# Mutating a minibinder against a Chloroflexota VapC toxin

The target was a type II toxin-antitoxin system VapC family toxin from Chloroflexota.

Target sequence: MQLTLNLEFIPATPRNLIRPIIWLDAGWASALLGFTKKVEISQALSDALQHGDEDEHDQQLYDALWLAHHHLVIDQRPSLSFTFDYLHNDKLRGRYLERSLRLHVEEREDLILLGLLQDFPIPSNQPKE

Starting binder: MKFEIVEIRRFYDKDGKLAEVAALLRRPDGRLTVLRRPGTENIKEAAIELYYREYGEYPKNIN

In silico complex, binder last:
Amino acid sequence: MQLTLNLEFIPATPRNLIRPIIWLDAGWASALLGFTKKVEISQALSDALQHGDEDEHDQQLYDALWLAHHHLVIDQRPSLSFTFDYLHNDKLRGRYLERSLRLHVEEREDLILLGLLQDFPIPSNQPKE
Amino acid sequence: MKFEIVEIRRFYDKDGKLAEVAALLRRPDGRLTVLRRPGTENIKEAAIELYYREYGEYPKNIN
């Protein structure tokens, strides 16, 4: 499956530019897992799991969504950060590499979001001067 | 926390043959991980062997 993004031009501003978070439809895997809301993943998560093999990428996204499904639906935790440990098949070296990501899943009214922890802005305390 | 197989999912190829089995495992520290094996393997036995490889002993319970 190929994910297609439409990015509108965003004029550059000087320092402190905040980049928009891009969310991608995950309907193919979410339907297989039995989600009842629309599920999106962040572009950053999709990129972090991309190691060059499309089948492995799909499998790892499925597995990440499987963990998220368990947390949201079975454990009934509508907002949770968790560790995703997985193996990447490094075919050039003939071995599996252990990989680990911190993910966050958040259920909203009509949507479920799964991304890297940093894809969910935590309000920083910026005291007003 | 208890080592446990939380869920098993089976993946079939286009001919209806069982190609792969995957287990969602809860590790003793509470983390969830996925163990994936060819459909010809017993996934419960594979989970027990994974535990032995990581902890040096067989688990006392597994469901």

All structures and shifts in binding described here came from computation, with nothing measured in the lab.

## Val34Ser

Val34, on the binder's third strand, rested against the target's Asp63 and Trp66. With serine there, the model judged binding less likely, and valine stayed. The variant could not be placed reliably, but a small polar side chain may have covered Trp66 poorly.

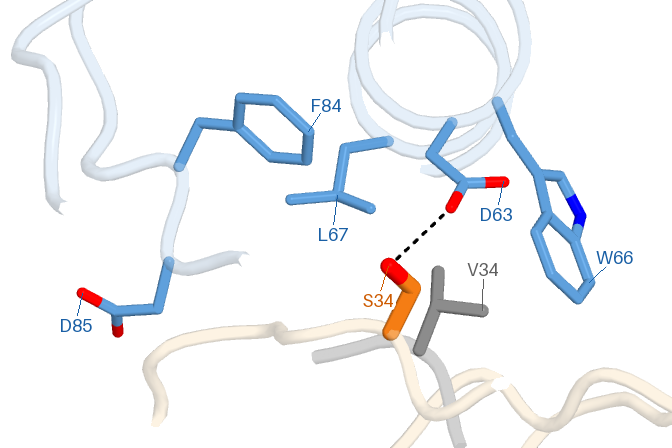
Val34Ser near target Asp63, Trp66 and Leu67, with the old side chain gray, the new one orange and target residues blue. These views use one predicted model apiece and draw its polar contacts as dashes; the description keeps to bonds found in a majority of the models.

## Phe11Trp and Arg36Met

The binder's first-strand Phe11 lay against target Tyr62, while its third-strand Arg36 hydrogen-bonded to Gln59 and formed a salt bridge with Asp63. Together the mutations made predicted binding far less likely and were dropped. No dependable complex emerged, and either the added bulk or the lost charge could have been responsible.

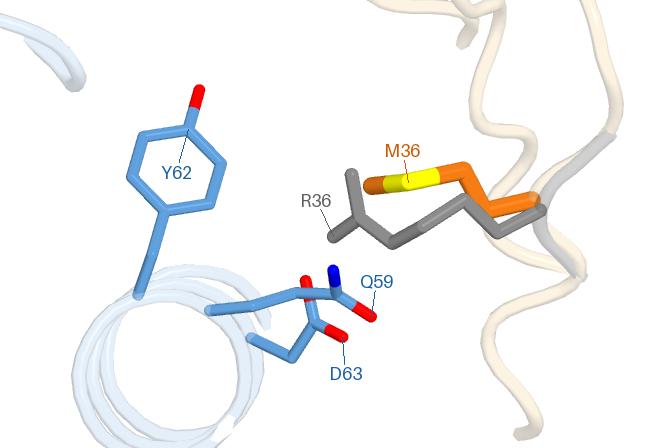
Arg36Met near target Gln59, Tyr62 and Asp63, with the variant overlaid on the earlier pose.

## Val34Lys

Lysine replaced the binder valine that touched target Asp63 and Trp66. The modelled chance of binding was essentially unchanged, so valine remained. Lys34 formed a salt bridge with Asp63 and reached Leu67, Phe84 and Tyr86, but left Trp66. Those gains and losses may have cancelled out.

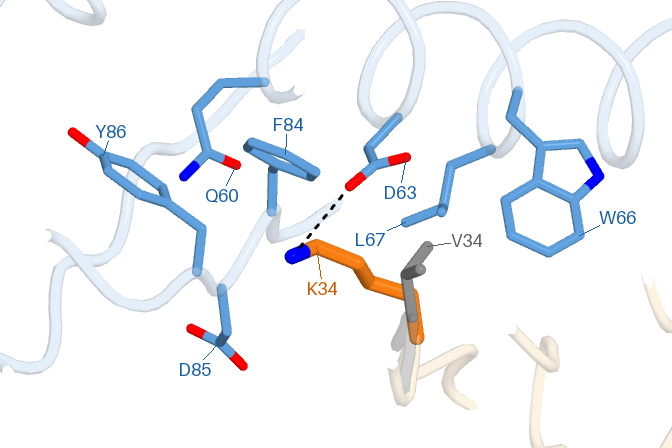
Val34Lys among target Asp63, Trp66, Leu67, Phe84 and Tyr86.

## Glu7Trp

Glu7, on the binder's first strand, lay against target Trp66 and hydrogen-bonded to it. The tryptophan variant was far less likely to bind, by the model, and was discarded. Its position was uncertain, though tryptophan cannot accept a hydrogen bond as glutamate does, which may have mattered.

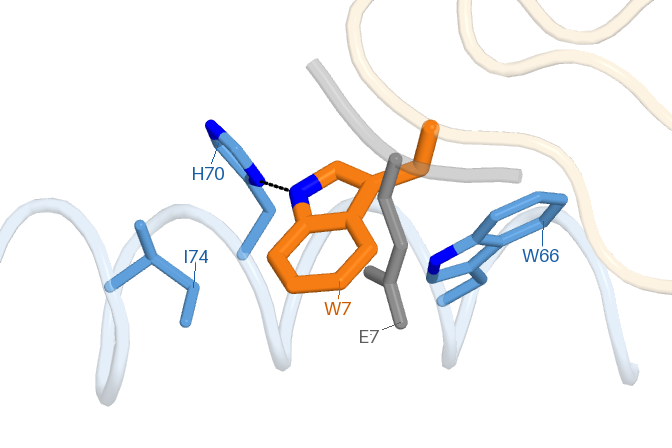
Glu7Trp beside target Trp66, His70 and Ile74.

## Arg9Val and Ala22Tyr

The binder's first-strand Arg9 hydrogen-bonded to the target's Tyr62 and Leu32 backbone, and also touched Leu33 and Trp66. Binder Ala22, on the second strand, met Trp66 too. Predicted odds of binding fell sharply, and neither mutation was kept. With no reliable structure, lost arginine contacts and crowding by tyrosine were both plausible causes.

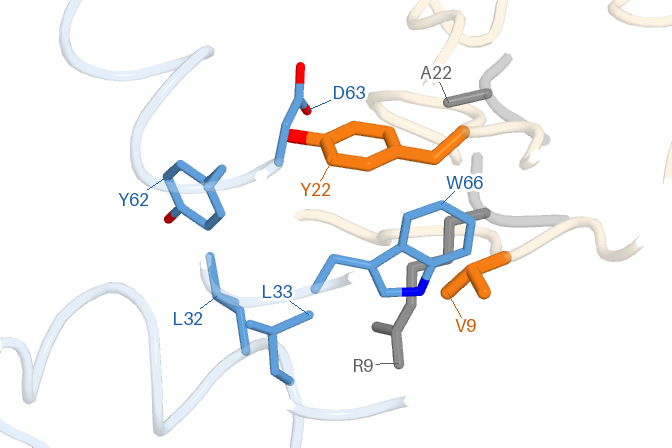
Arg9Val and Ala22Tyr with target Leu32, Leu33, Tyr62 and Trp66.

## Arg26Tyr

From the binder's second strand, Arg26 made a hydrogen bond to target His70 and a salt bridge with Asp75. The model rated the tyrosine variant more likely to bind, and it became the working design. Tyr26 hydrogen-bonded to Asp75. Its stiffer side chain may have supplied a polar partner while giving up less freedom of movement than arginine.

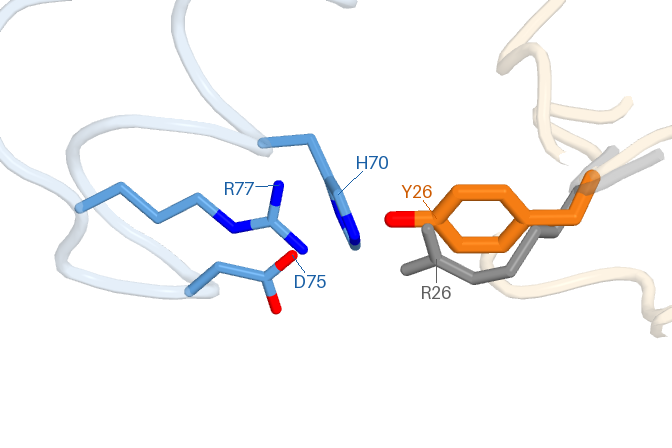
Arg26Tyr beside target His70, Asp75 and Arg77.

## Ala22Val

Binder Ala22, tucked against target Trp66, was now mutated alone. Valine left the design far less likely to bind in the model, so alanine stayed. No convincing complex was found. The space beside Trp66 may be too tight for a larger residue, which would also fit the earlier variant containing Tyr22.

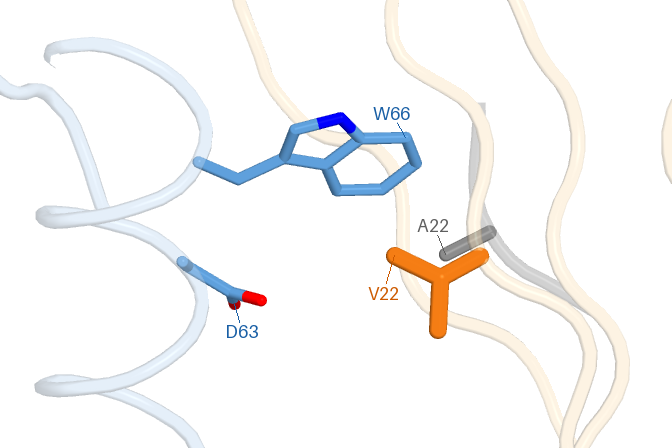
Ala22Val near target Asp63 and Trp66.

## Glu20Asn

Glu20, on the binder's second strand, only grazed target Gln59. Asparagine raised the predicted likelihood of binding and joined the working design. Asn20 hydrogen-bonded to Gln59, suggesting that a short, neutral amide suited its neighbor better.

Elsewhere, binder Val34 reached target Leu67 and binder Arg53 formed a salt bridge with Glu98. The binder's Val6 left target His70, while its Glu7 and Arg9 lost their hydrogen bonds to Trp66 and the target backbone, respectively. The benefit may therefore not have been purely local.

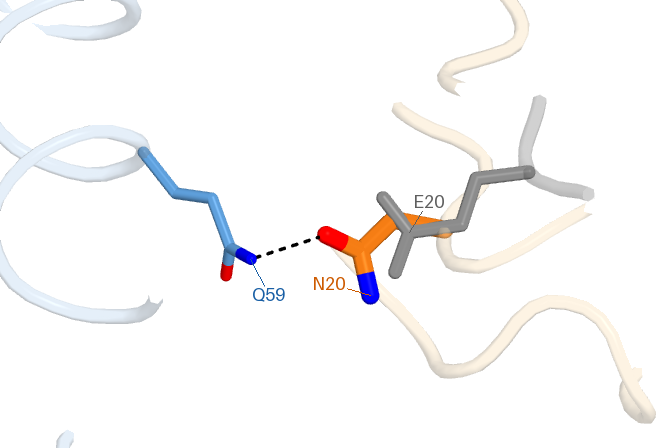
Glu20Asn next to target Gln59.

## Val34Lys with Tyr26 and Asn20

Lysine was tried again at binder Val34, which now touched target Asp63, Trp66 and Leu67. This time the model found binding far less likely, and valine was retained. Lys34 still paired with Asp63 and touched Trp66, but missed Leu67, Phe84 and Tyr86. Perhaps lysine was tolerable only when it could reach those nonpolar surfaces. A mutation's effect can depend heavily on the surrounding design.

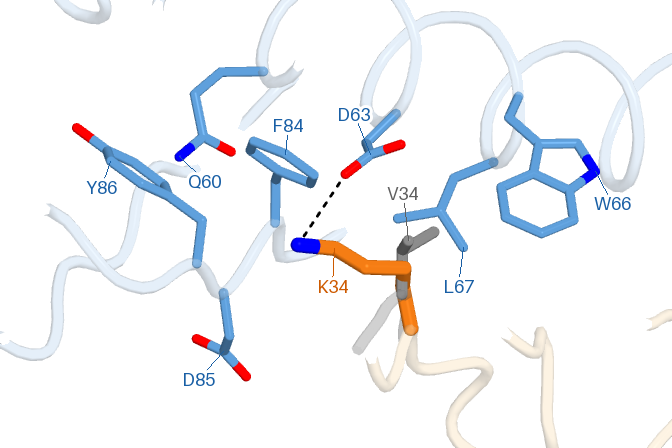
Val34Lys with target Asp63, Trp66, Leu67, Phe84 and Tyr86.

## Thr33Ser and Arg36Gln

On the binder's third strand, Thr33 brushed target Leu67 and Asp85, while Arg36 touched Gln59 and paired with Asp63. The double variant was more likely to bind, by the model, and both mutations were carried forward.

Ser33 merely skimmed Leu67. Gln36 hydrogen-bonded to target Gln60, Asp63 and the Leu87 backbone, and leaned on Tyr86. Binder Arg9 took over the Asp63 salt bridge, losing its bond to Tyr62, while Val6 and Glu7 regained their lost contacts. Glutamine's ability to both donate and accept hydrogen bonds may have helped, but neither mutation was tested alone.

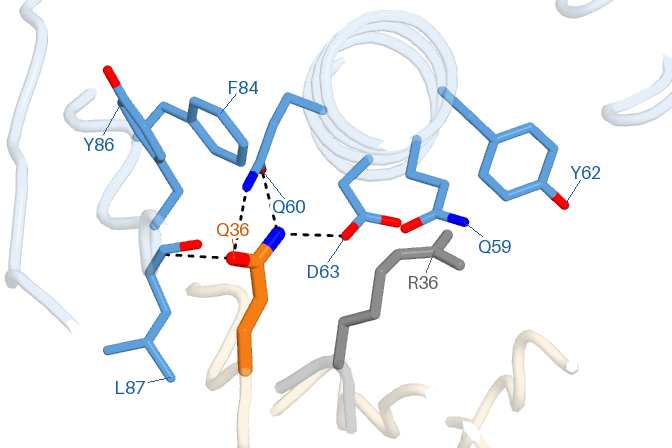
Arg36Gln among target Gln60, Asp63, Tyr86 and Leu87.

## Glu7Leu and Gln36Phe

Binder Glu7 hydrogen-bonded to target Trp66, and binder Gln36 to Gln60, Asp63 and Leu87. Making both nonpolar cut the modelled chance of binding steeply, and the pair was rejected. The variant had no trustworthy placement. Neither new side chain could make those bonds, a plausible cause that could not be pinned on either position.

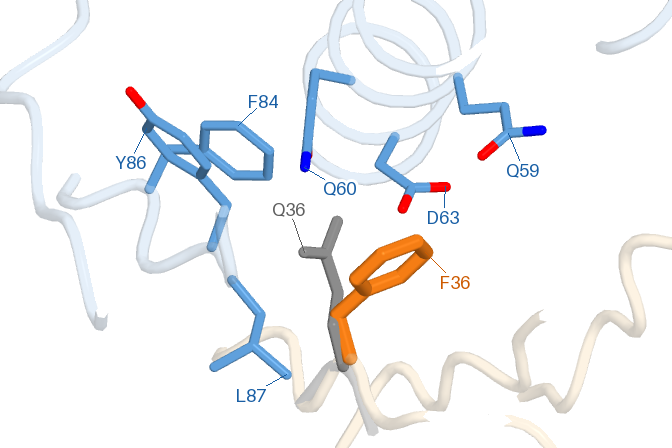
Gln36Phe near target Gln60, Asp63, Tyr86 and Leu87, with the variant overlaid on the earlier pose.

## Asn20Gly

Glycine replaced the binder asparagine that hydrogen-bonded to target Gln59. Binding became far less likely in the prediction, so Asn20 stayed. Gly20 made no lasting target contact, and binder Phe11 lost Tyr62 as Arg9 gained it. The missing amide probably mattered, and glycine may also have loosened the strand.

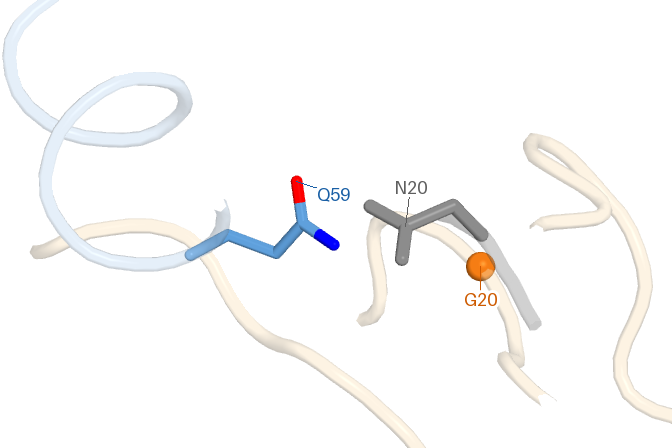
Asn20Gly next to target Gln59.

## Asn20Ala and Arg37Tyr

Binder Asn20 bonded to target Gln59, whereas third-strand Arg37 only grazed target Leu87. By the model, this variant was much less likely to bind, and it was set aside. No clear binding arrangement emerged. Losing the amide would fit the glycine result, although Tyr37 could have contributed.

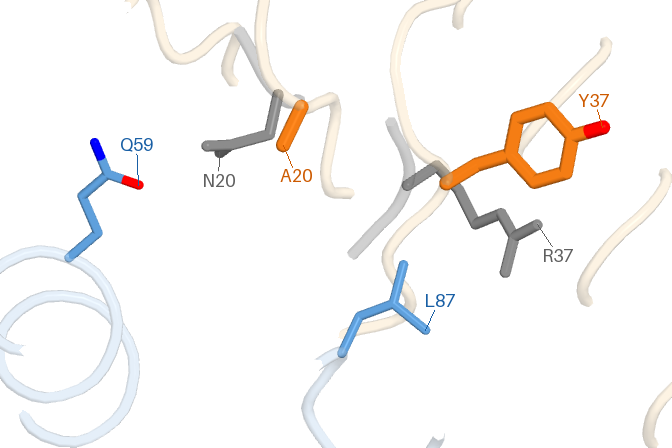
Asn20Ala and Arg37Tyr near target Gln59 and Leu87, with the variant overlaid on the earlier pose.

## Glu7Tyr

Tyrosine took the place of binder Glu7, the hydrogen-bond partner of target Trp66. The computed likelihood of binding dropped heavily, and glutamate was kept. Tyr7 still touched Trp66 but made no hydrogen bond to it, and binder Val6 lost His70. Alongside the tryptophan and leucine variants, this suggested that nonpolar contact could not substitute for glutamate here.

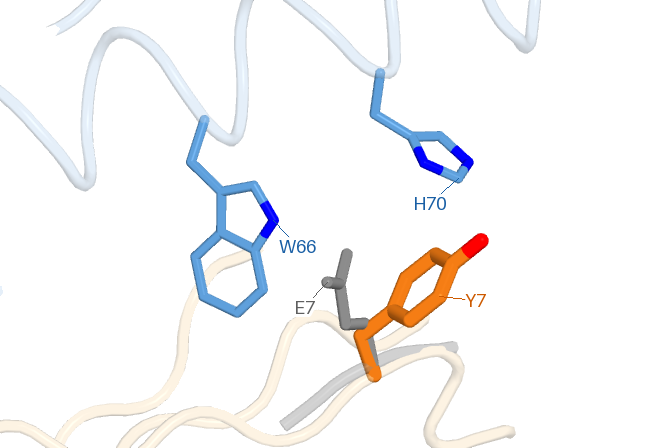
Glu7Tyr beside target Trp66 and His70.

## Leu32Phe

The binder's own Leu32, on its third strand, nestled against target Leu67, His70 and His71. The model considered the phenylalanine variant far less likely to bind, and leucine remained. Phe32 touched His70 and Asp75 instead, while binder Val6, Phe11 and Leu24 lost His70, Tyr62 and Leu67, respectively. The larger, flat ring may have shifted the sheet against the target helix.

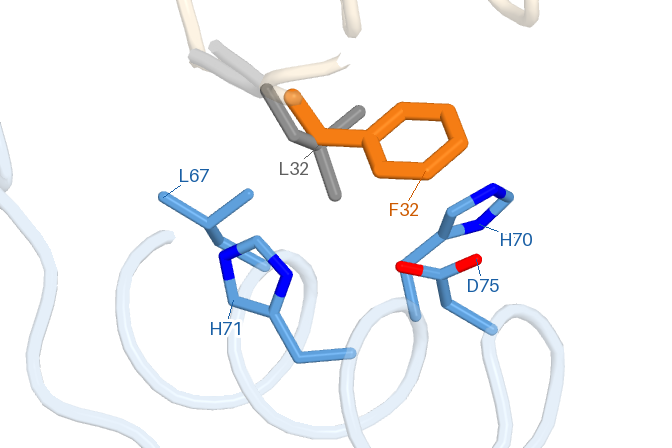
Leu32Phe with target Leu67, His70, His71 and Asp75.

## Ala23Arg

Ala23, on the binder's second strand, had only glancing contact with target Trp66. Arginine made predicted binding far less likely and was not adopted. The complex was uncertain, and alanine's faint contact did not explain the result.

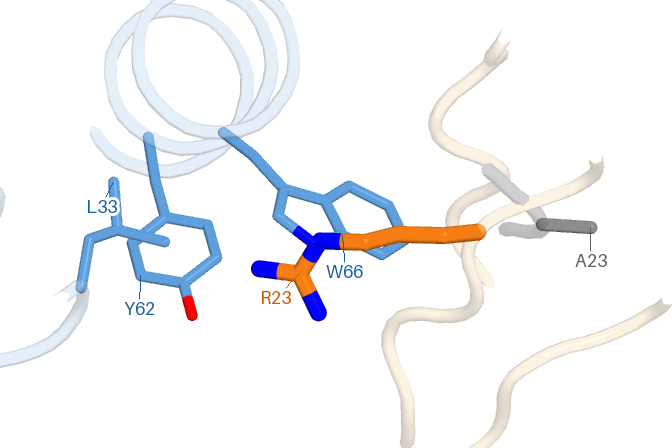
Ala23Arg near target Leu33, Tyr62 and Trp66, with the variant overlaid on the earlier pose.

## Asn20Glu and Asn63Gln

Binder Asn20, the partner of target Gln59, reverted to glutamate, while binder Asn63, a loop residue without persistent target contact, became glutamine. The model put the chance of binding far lower, and both mutations were dropped. No reliable structure resulted. Earlier variants pointed toward the loss of Asn20, but this pair could not isolate it.

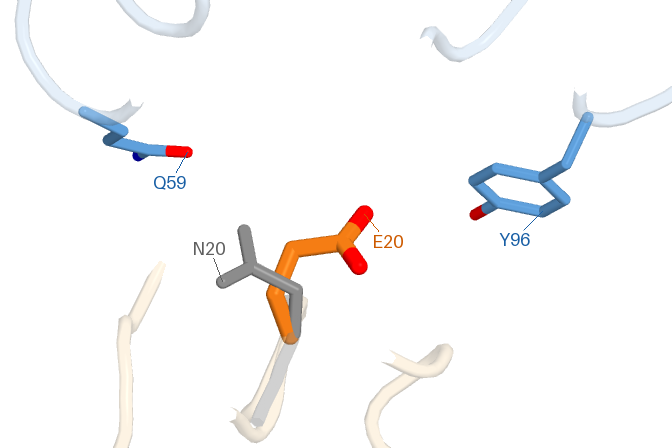
Asn20Glu near target Gln59 and Tyr96, with the variant overlaid on the earlier pose.

## The final design: Glu20Asn, Arg26Tyr, Thr33Ser and Arg36Gln

The best design carried these four mutations. By the model, it was far more likely to bind than the starting binder, and its interface was predicted with confidence.

Final binder: MKFEIVEIRRFYDKDGKLANVAALLYRPDGRLSVLQRPGTENIKEAAIELYYREYGEYPKNIN

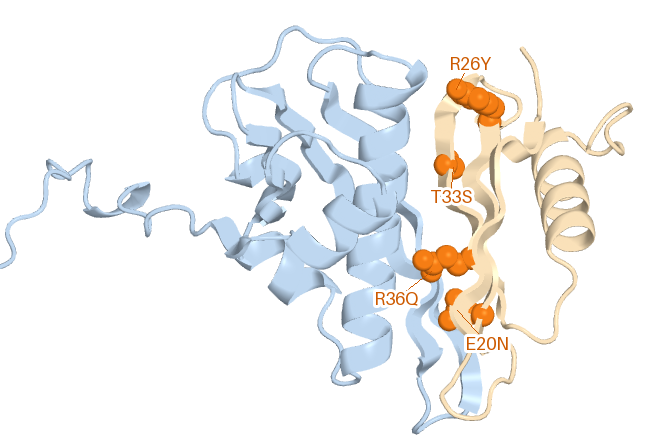
The whole final complex, with the target pale blue, the binder pale orange and side chains that differ from the start as orange spheres.

## What this target wants from a binder

The predictions favored a sheet covering the target's helical Trp66, Leu67, His70 and His71 with aliphatic side chains: binder Val6, Leu24, Leu32 and Val34. Binder Phe11 extended that cover to Gln59 and Tyr62, and Pro38 to Leu87 and Tyr96.

Around this patch, they favored well-matched polar groups on the binder: glutamate at 7 for Trp66, arginine at 9 for Asp63, asparagine at 20 for Gln59, and tyrosine at 26, which bonded to both His70 and Asp75 in the final complex. Glutamine at 36, introduced alongside Ser33, linked target Gln60, Asp63 and the Leu87 backbone.

The predictions argued against extra bulk at binder positions 22, 23 and 32, aromatic rings at 7, and removing the amide at 20. At 34 they favored keeping valine, since serine fared worse and lysine was neutral at best.